# Fitting a minibinder to a Micrococcales heavy metal-binding domain-containing protein

The binder covers an exposed strand of the target, the face of a neighbouring helix and the loops around them. The target is a heavy metal-binding domain-containing protein from Micrococcales, possibly just one domain of it, and the binder is a 71-residue minibinder.

Target sequence: MANEIKIAASTSDPEMIRNLAASESPSVRLAIAENPSTPDDVLVRLARSNDMDVRLAASKRLPADQRGGGNVDWESLPLAERTPKIFMSTTVHNPDVRVRQTVGLVYGSSSKIAWGFNKQSDRLTAAMNAALLDLEQNALARRANAVVGITFAANSSVGSSATLLGSSEGIIVAGTAIILES

Starting binder: SSRDMPLRAILYDPKSKKNKIVDLHAHVEFDDDGRIERIEVRVERADDSEFVKENIDFIFEMVKPMAKRLV

Backbone model:
Amino acid sequence: MANEIKIAASTSDPEMIRNLAASESPSVRLAIAENPSTPDDVLVRLARSNDMDVRLAASKRLPADQRGGGNVDWESLPLAERTPKIFMSTTVHNPDVRVRQTVGLVYGSSSKIAWGFNKQSDRLTAAMNAALLDLEQNALARRANAVVGITFAANSSVGSSATLLGSSEGIIVAGTAIILES
Amino acid sequence: SSRDMPLRAILYDPKSKKNKIVDLHAHVEFDDDGRIERIEVRVERADDSEFVKENIDFIFEMVKPMAKRLV
């Protein structure tokens, strides 16, 4: 994985670029999206990735007319592709959830809010989706299979027109990572 | 189908230059394709009502992705 990231970042071989652009690893796809040698047709495909960082990196390298084409309409994706791999809830006490072990506090955060999105709602939705995905990944990395008590924190100026462009203060989500019984 | 989410939000208020903790309840209804059809947000504390109204569009945009990913 780390070796593939280094190769993806530096290769000029078009066939290798195409193979690595199809990687299951978002970090490898991101490295390809940032690679100077990546052809535009690969960037267009990466601009449709379900990973926000990959979409943003690829989109900003495309002509201005094509940047909107890199937006992912989360509303149009099948529900199965948007379903978390683990149980995630804002509730702390859920009668249908039996806790075997509490793992601890986990966080997720958005990356830089996208330059490739033209509407405030698209940028906010993308940021929350990225933060929730990051939260899920961090819980999985700690071998949890659920996150409960999810809360979000945001700078309300993220929603104002004066602060939408280029803000790195995105959205933070937090919750308690647990291991469910059975 | 529908989903009810208690939700704690920590929002920076630019007028007061302070963070404000807001407890909300979101009721979200989905159509047959799993798309959000309606969102209703209620404040838990009446004192927060005006602040929530001032930020309601922002809150709706946070609730949408949460409702689609969370249980």

Nothing here is measured: the structures are predictions, and each replacement's effect is inferred from how a model rates the interface.

Initially, binder residues 6 to 12 form a strand, with backbone hydrogen bonds to target F152 and A154. A binder helix lays F58, E61, M62, P65, M66 and R69 along the target helix bearing L124, M128 and L132, and the binder's tail, L70 and V71, reaches target M88. Each round modifies the working design, meaning the best so far, and is compared with it. Residues belong to the binder unless marked as the target's.

## R8Y + E61Q

R8 lies against target T151, and E61 against target S121 and L124. What happens when they become tyrosine and glutamine?

Predicted affinity falls steeply, and no reliable binding pose emerges. Two charges disappear together, so neither replacement can be singled out.

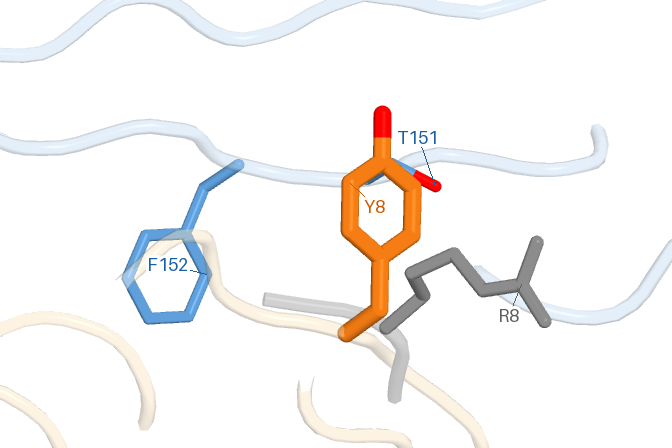
R8Y overlaid on the earlier pose near target T151 and F152, with the old side chain gray, the new one orange and target residues blue. These views use one predicted model apiece and draw its polar contacts as dashes; only those that persist from model to model count as bonds in the text.

## L7M + I10W

Does the strand benefit from methionine at L7, which touches target F152, and tryptophan at I10, which touches target A153?

The variant ranks far worse and cannot be placed with confidence. The backbone of I10 bonds to target F152 and A154, and a bulky ring may disturb that pairing.

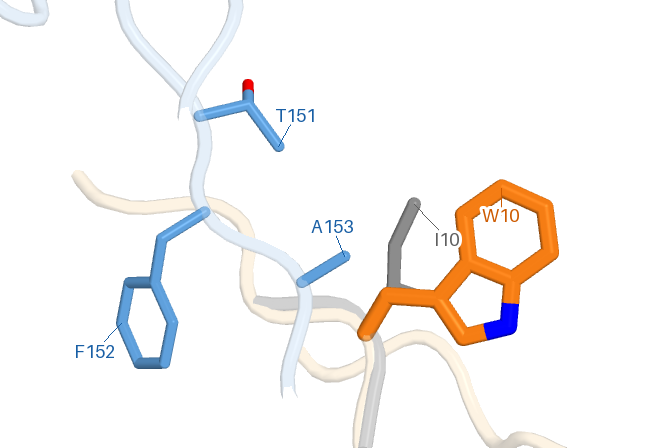
I10W overlaid on the earlier pose, with target T151, F152 and A153.

## R8F + M66E

What if R8, beside target T151, becomes phenylalanine while M66, against target M128 and F152, becomes glutamate?

The pair is expected to reduce affinity greatly, and the pose is uncertain. Burying a charge among nonpolar side chains is usually costly, though losing the arginine may also matter.

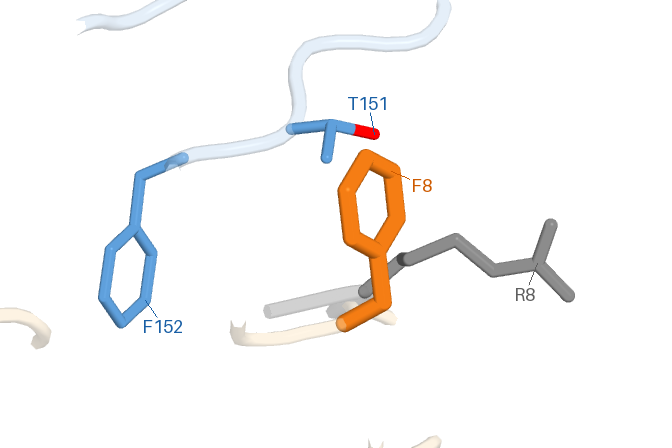
R8F on the earlier pose, beside target T151 and F152.

## I10F + E61K

I10 rests on target A153, and E61 on target S121 and L124. How do phenylalanine and lysine fare in their places?

They rank much worse, with no dependable pose. Crowding along the strand or the charge reversal on the helix could be responsible.

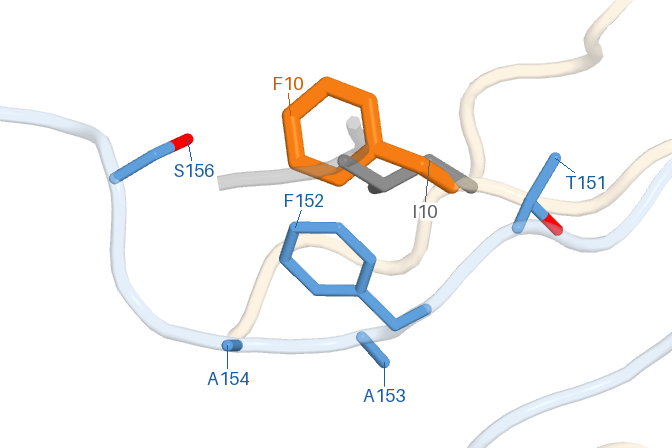
I10F with target F152, A153 and A154.

## E61I

What does isoleucine do in place of E61, next to target S121 and L124?

Predicted affinity rises, and E61I enters the working design. I61 touches the same two residues, while M5 now meets target T90 and F51 meets target S156. A branched hydrocarbon probably suits the target's leucine better than a carboxylate does.

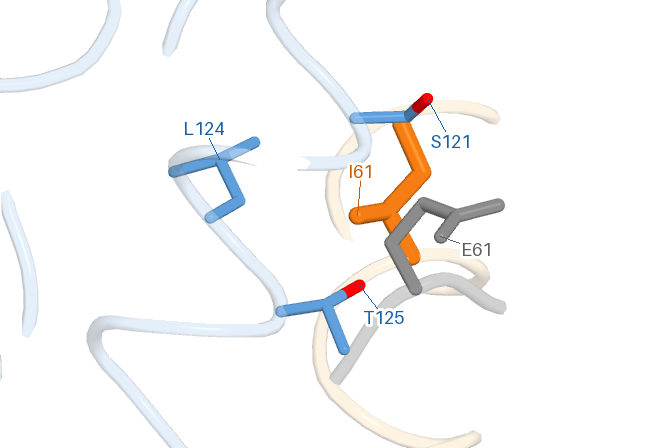
E61I with target S121, L124 and T125.

## L11M + Y12F

L11 contacts target F152, while Y12 lies on target N155 and pairs with the backbone of target A154 and S156. What follows from methionine and phenylalanine here?

Predicted affinity drops sharply, leaving no convincing pose. Both replacements are conservative and could keep their backbone bonds, so the contacts do not explain the loss.

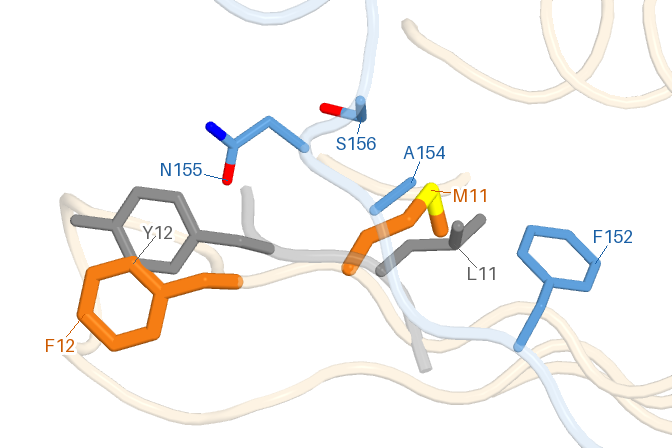
L11M and Y12F on the earlier pose, with target F152, A154, N155 and S156.

## A9G + F58Q

A9 touches target F152, and F58 sits among target L124, A154, S156 and S157. How does the design respond to glycine and glutamine?

It ranks far worse and has no settled position on the target. Glutamine may give up the ring's packing without supplying enough in return, but this round cannot separate the replacements.

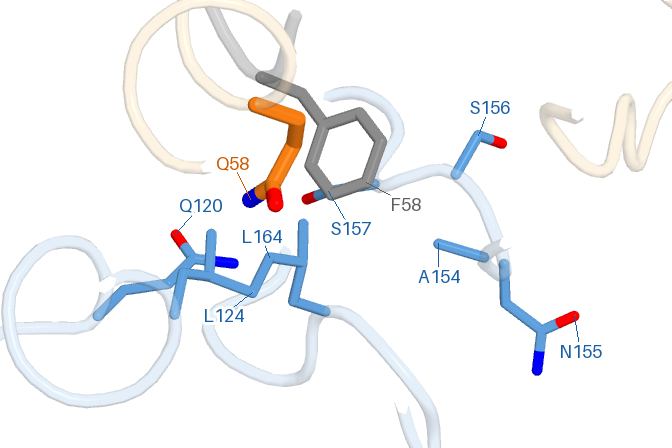
F58Q on the earlier pose, near target L124, A154, S156 and S157.

## M5N + P65W

Suppose M5, against target T90, becomes asparagine, and P65, against target T125 and M128, becomes tryptophan. What then?

A large fall in predicted affinity follows, without a trustworthy pose. Tryptophan may be too large for the place where the two helices meet.

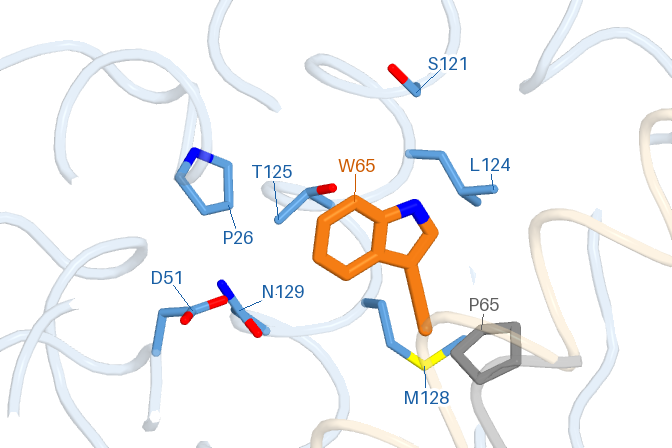
P65W with target L124, T125, M128 and N129.

## F58Y + K68R

F58 contacts target L124 and the loop around target S156, whereas K68 has no consistent partner in the working design. What do tyrosine and arginine bring?

Together they are expected to reduce affinity substantially, and the binding arrangement is unresolved. A hydroxyl on a rigid ring might fit the loop poorly, though K68R could contribute.

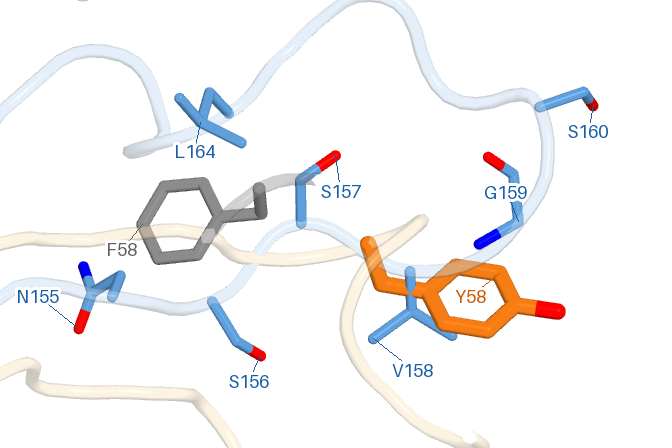
F58Y on the earlier pose, beside the target loop from N155 to S160.

## A9G + R35D

A9 lies against target F152, while R35 sits in a loop with no lasting target contact. How do glycine and aspartate compare?

The pair ranks better, and both join the working design. G9 only grazes target F152, and D35 still has no regular partner. Elsewhere, L70 gains contact with target T90 and L132, and V71 adds a backbone bond to target T90.

The tail may be seated better, though the local contacts do not show why or which replacement helps. Since glycine is accepted here, F58Q looks the likelier cause of the loss with A9G + F58Q.

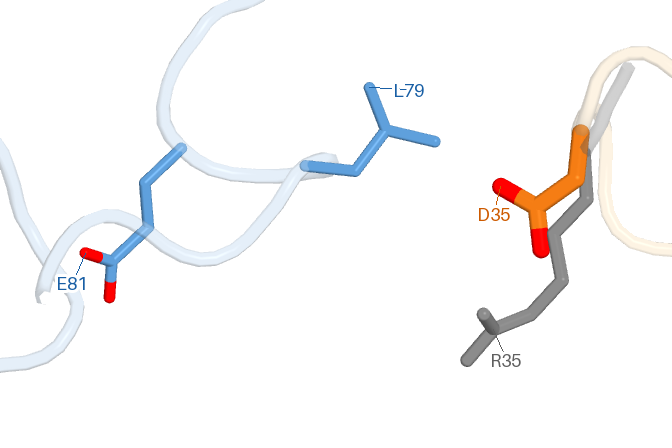
R35D with target L79 and E81.

## I61H + P65H

I61 meets target S121 and L124, and P65 meets target T125 and M128. What if both become histidine?

Predicted affinity falls a long way, and the pose becomes unreliable. Polar rings probably match the target's leucine and methionine less well than compact nonpolar side chains do.

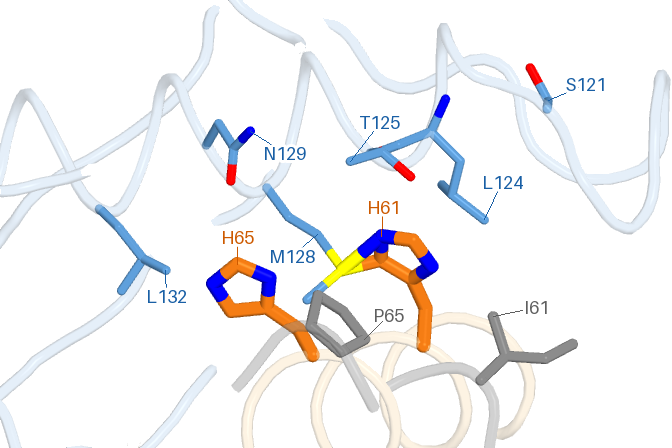
I61H and P65H with target S121, L124, T125 and M128.

## M66Q + R69Q

M66 touches target M128 and F152. R69 forms a salt bridge with target E136 and a hydrogen bond to the backbone of target R82. How does glutamine serve at both positions?

The design ranks much worse, with no credible placement. Glutamine is more polar than methionine and lacks arginine's charge, so both the packing and the salt bridge may suffer.

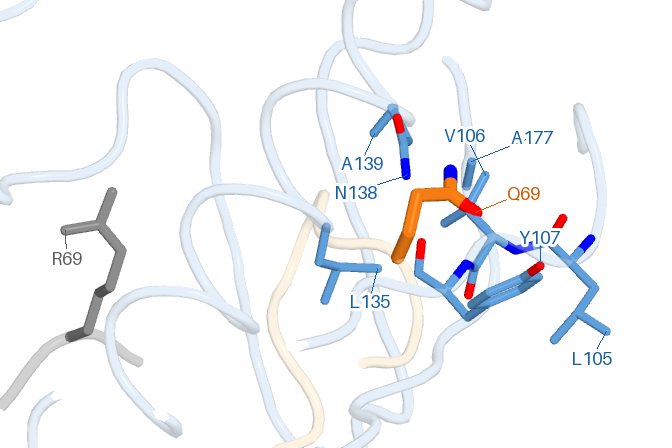
R69Q on the earlier pose, with target residues including L135, N138 and A139.

## R8F + Y12H

Along the strand, R8 rests on target T151 and Y12 on target N155. What is the effect of phenylalanine and histidine?

They are expected to reduce affinity severely, and no clear pose is found. Every aromatic tried at position 8 has fared poorly, although always alongside another replacement.

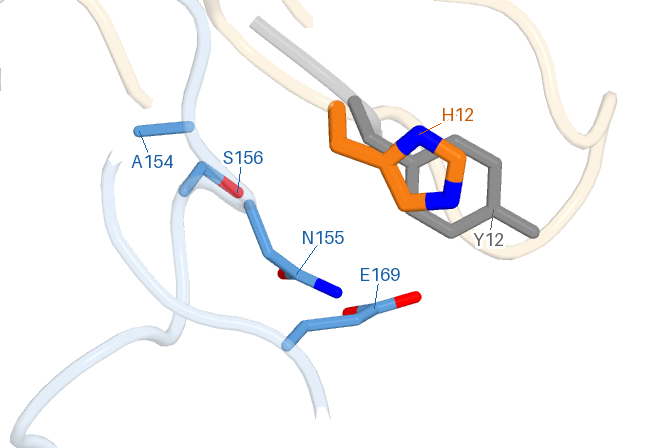
Y12H on the earlier pose, with target A154, N155, S156 and E169.

## Y12F + L70K

Y12 lies on target N155, and L70 nestles among target M88, T90, L132 and I150. Where do phenylalanine and lysine leave the design?

It ranks far worse, and its pose is in doubt. Lysine would bring charge into a largely hydrophobic pocket, but Y12F, present in an earlier loss, is also suspect.

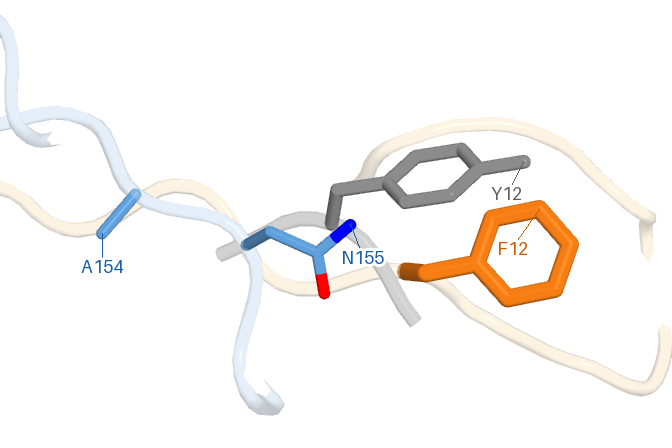
Y12F on the earlier pose, beside target A154 and N155.

## R8K

R8 leans on target T151 and bonds through its backbone to target F152. What changes when it becomes lysine?

Predicted affinity falls markedly. K8 keeps the backbone bond but loses contact with target T151. L11 and F58 gain contacts, while F51 leaves target S156 and L70 leaves target T90 and L132.

This single replacement suggests that positive charge is not enough here. Arginine's longer reach and flat tip may be what holds it against the threonine.

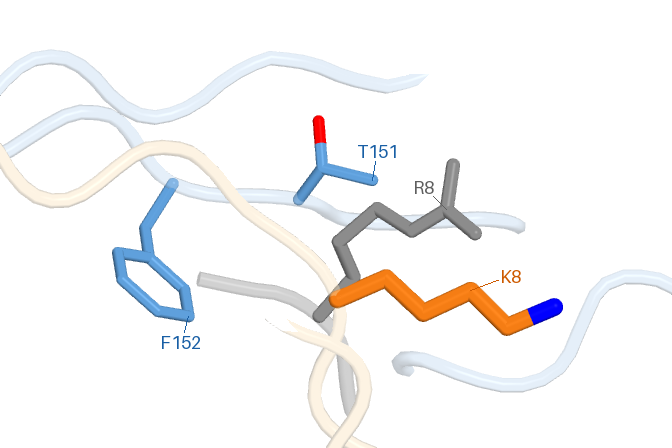
R8K with target T151 and F152.

## I61Q + L70F

I61 touches target S121 and L124, and L70 touches target M88, T90, L132 and I150. How do glutamine and phenylalanine perform?

The variant ranks much worse. Q61 keeps the same neighbours, but F70 retains only target M88 and L132, and V71 loses its hydrogen bonds to target S89 and T90. The ring may displace the tail, while glutamine may undo isoleucine's benefit.

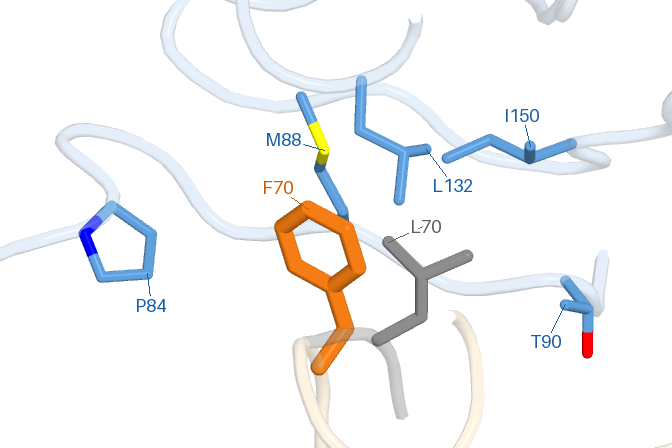
L70F with target P84, M88, T90, L132 and I150.

## G34M + V71T

G34 has no stable target contact, while V71 rests on target F87 and pairs with the backbone of target M88 and T90. What comes of methionine and threonine?

Predicted affinity drops heavily, and the binder is not reliably positioned. Threonine may be too polar for the target's ring, or the binder's loop may need glycine's flexibility.

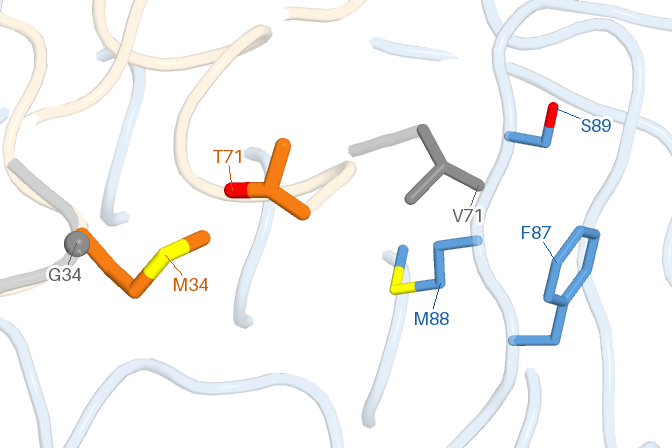
G34M and V71T on the earlier pose, with target F87, M88 and S89.

## L7I + F58K

L7 touches target F152, and F58 now lies against target L124, A154, S156 and V158. What happens with isoleucine and lysine?

The pair is expected to enhance affinity, and both are kept. I7 still touches target F152. K58 lies along target Q120 and L124, hydrogen bonding to target S160 and to the backbone of target S156 and V158. L11 gains target A154, V63 gains target F152, M62 trades target M128 for target V158, and M5 leaves target T90.

Lysine plausibly preserves some packing through its long stem while its amine reaches oxygens in the loop, which shorter glutamine and rigid tyrosine may not manage. Its contribution cannot be separated from that of L7I.

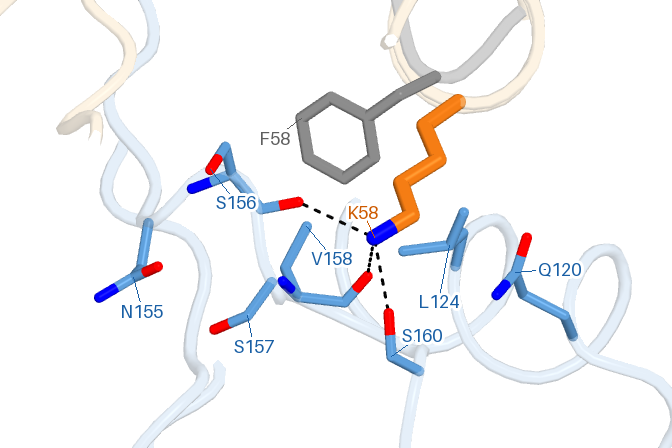
F58K with target Q120, L124, S156, V158 and S160.

## L7I + A9G + R35D + F58K + E61I

The best design overall carries these five replacements. It ranks far better than the starting binder, and its interface is predicted with confidence.

Final binder: SSRDMPIRGILYDPKSKKNKIVDLHAHVEFDDDGDIERIEVRVERADDSEFVKENIDKIFIMVKPMAKRLV

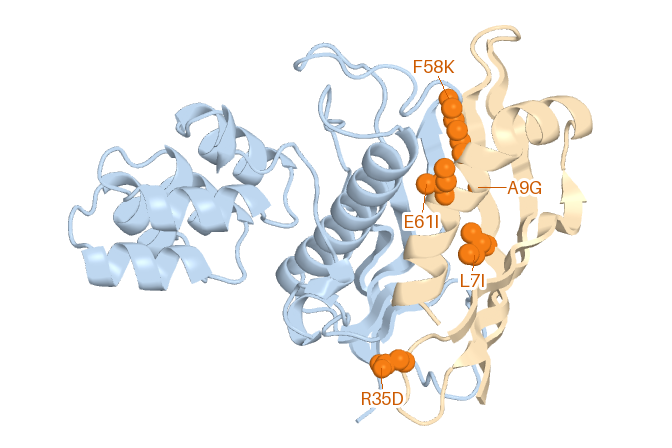
The whole final complex, with the target pale blue, the binder pale orange and side chains that differ from the start as orange spheres.

## What does this target want from a binder?

The predictions favor a strand whose positions 8, 10 and 12 pair with the backbone of target F152, A154 and S156. Arginine is preferred at 8, even over lysine. Isoleucine at 10 and tyrosine at 12 appear worth keeping, though that evidence comes from paired replacements.

On the helix, they favor nonpolar side chains at 61, 62, 65 and 66 to cover target L124, M128 and F152, with the clearest evidence for I61. Long, positively charged residues flank this patch where they find specific partners: K58 at the target loop from S156 to S160, and R69 at target E136. In the tail, aliphatic L70 and V71 fit around target M88 and F87 while the backbone makes hydrogen bonds.

The predictions argue against aromatics at 8 and 10, bulky rings at 65, glutamine or tyrosine at 58, polar residues at 61, 66 and 71, and lysine or phenylalanine at 70. Most of these warnings come from replacements made in pairs, so they are less certain than the preferences for R8 and I61.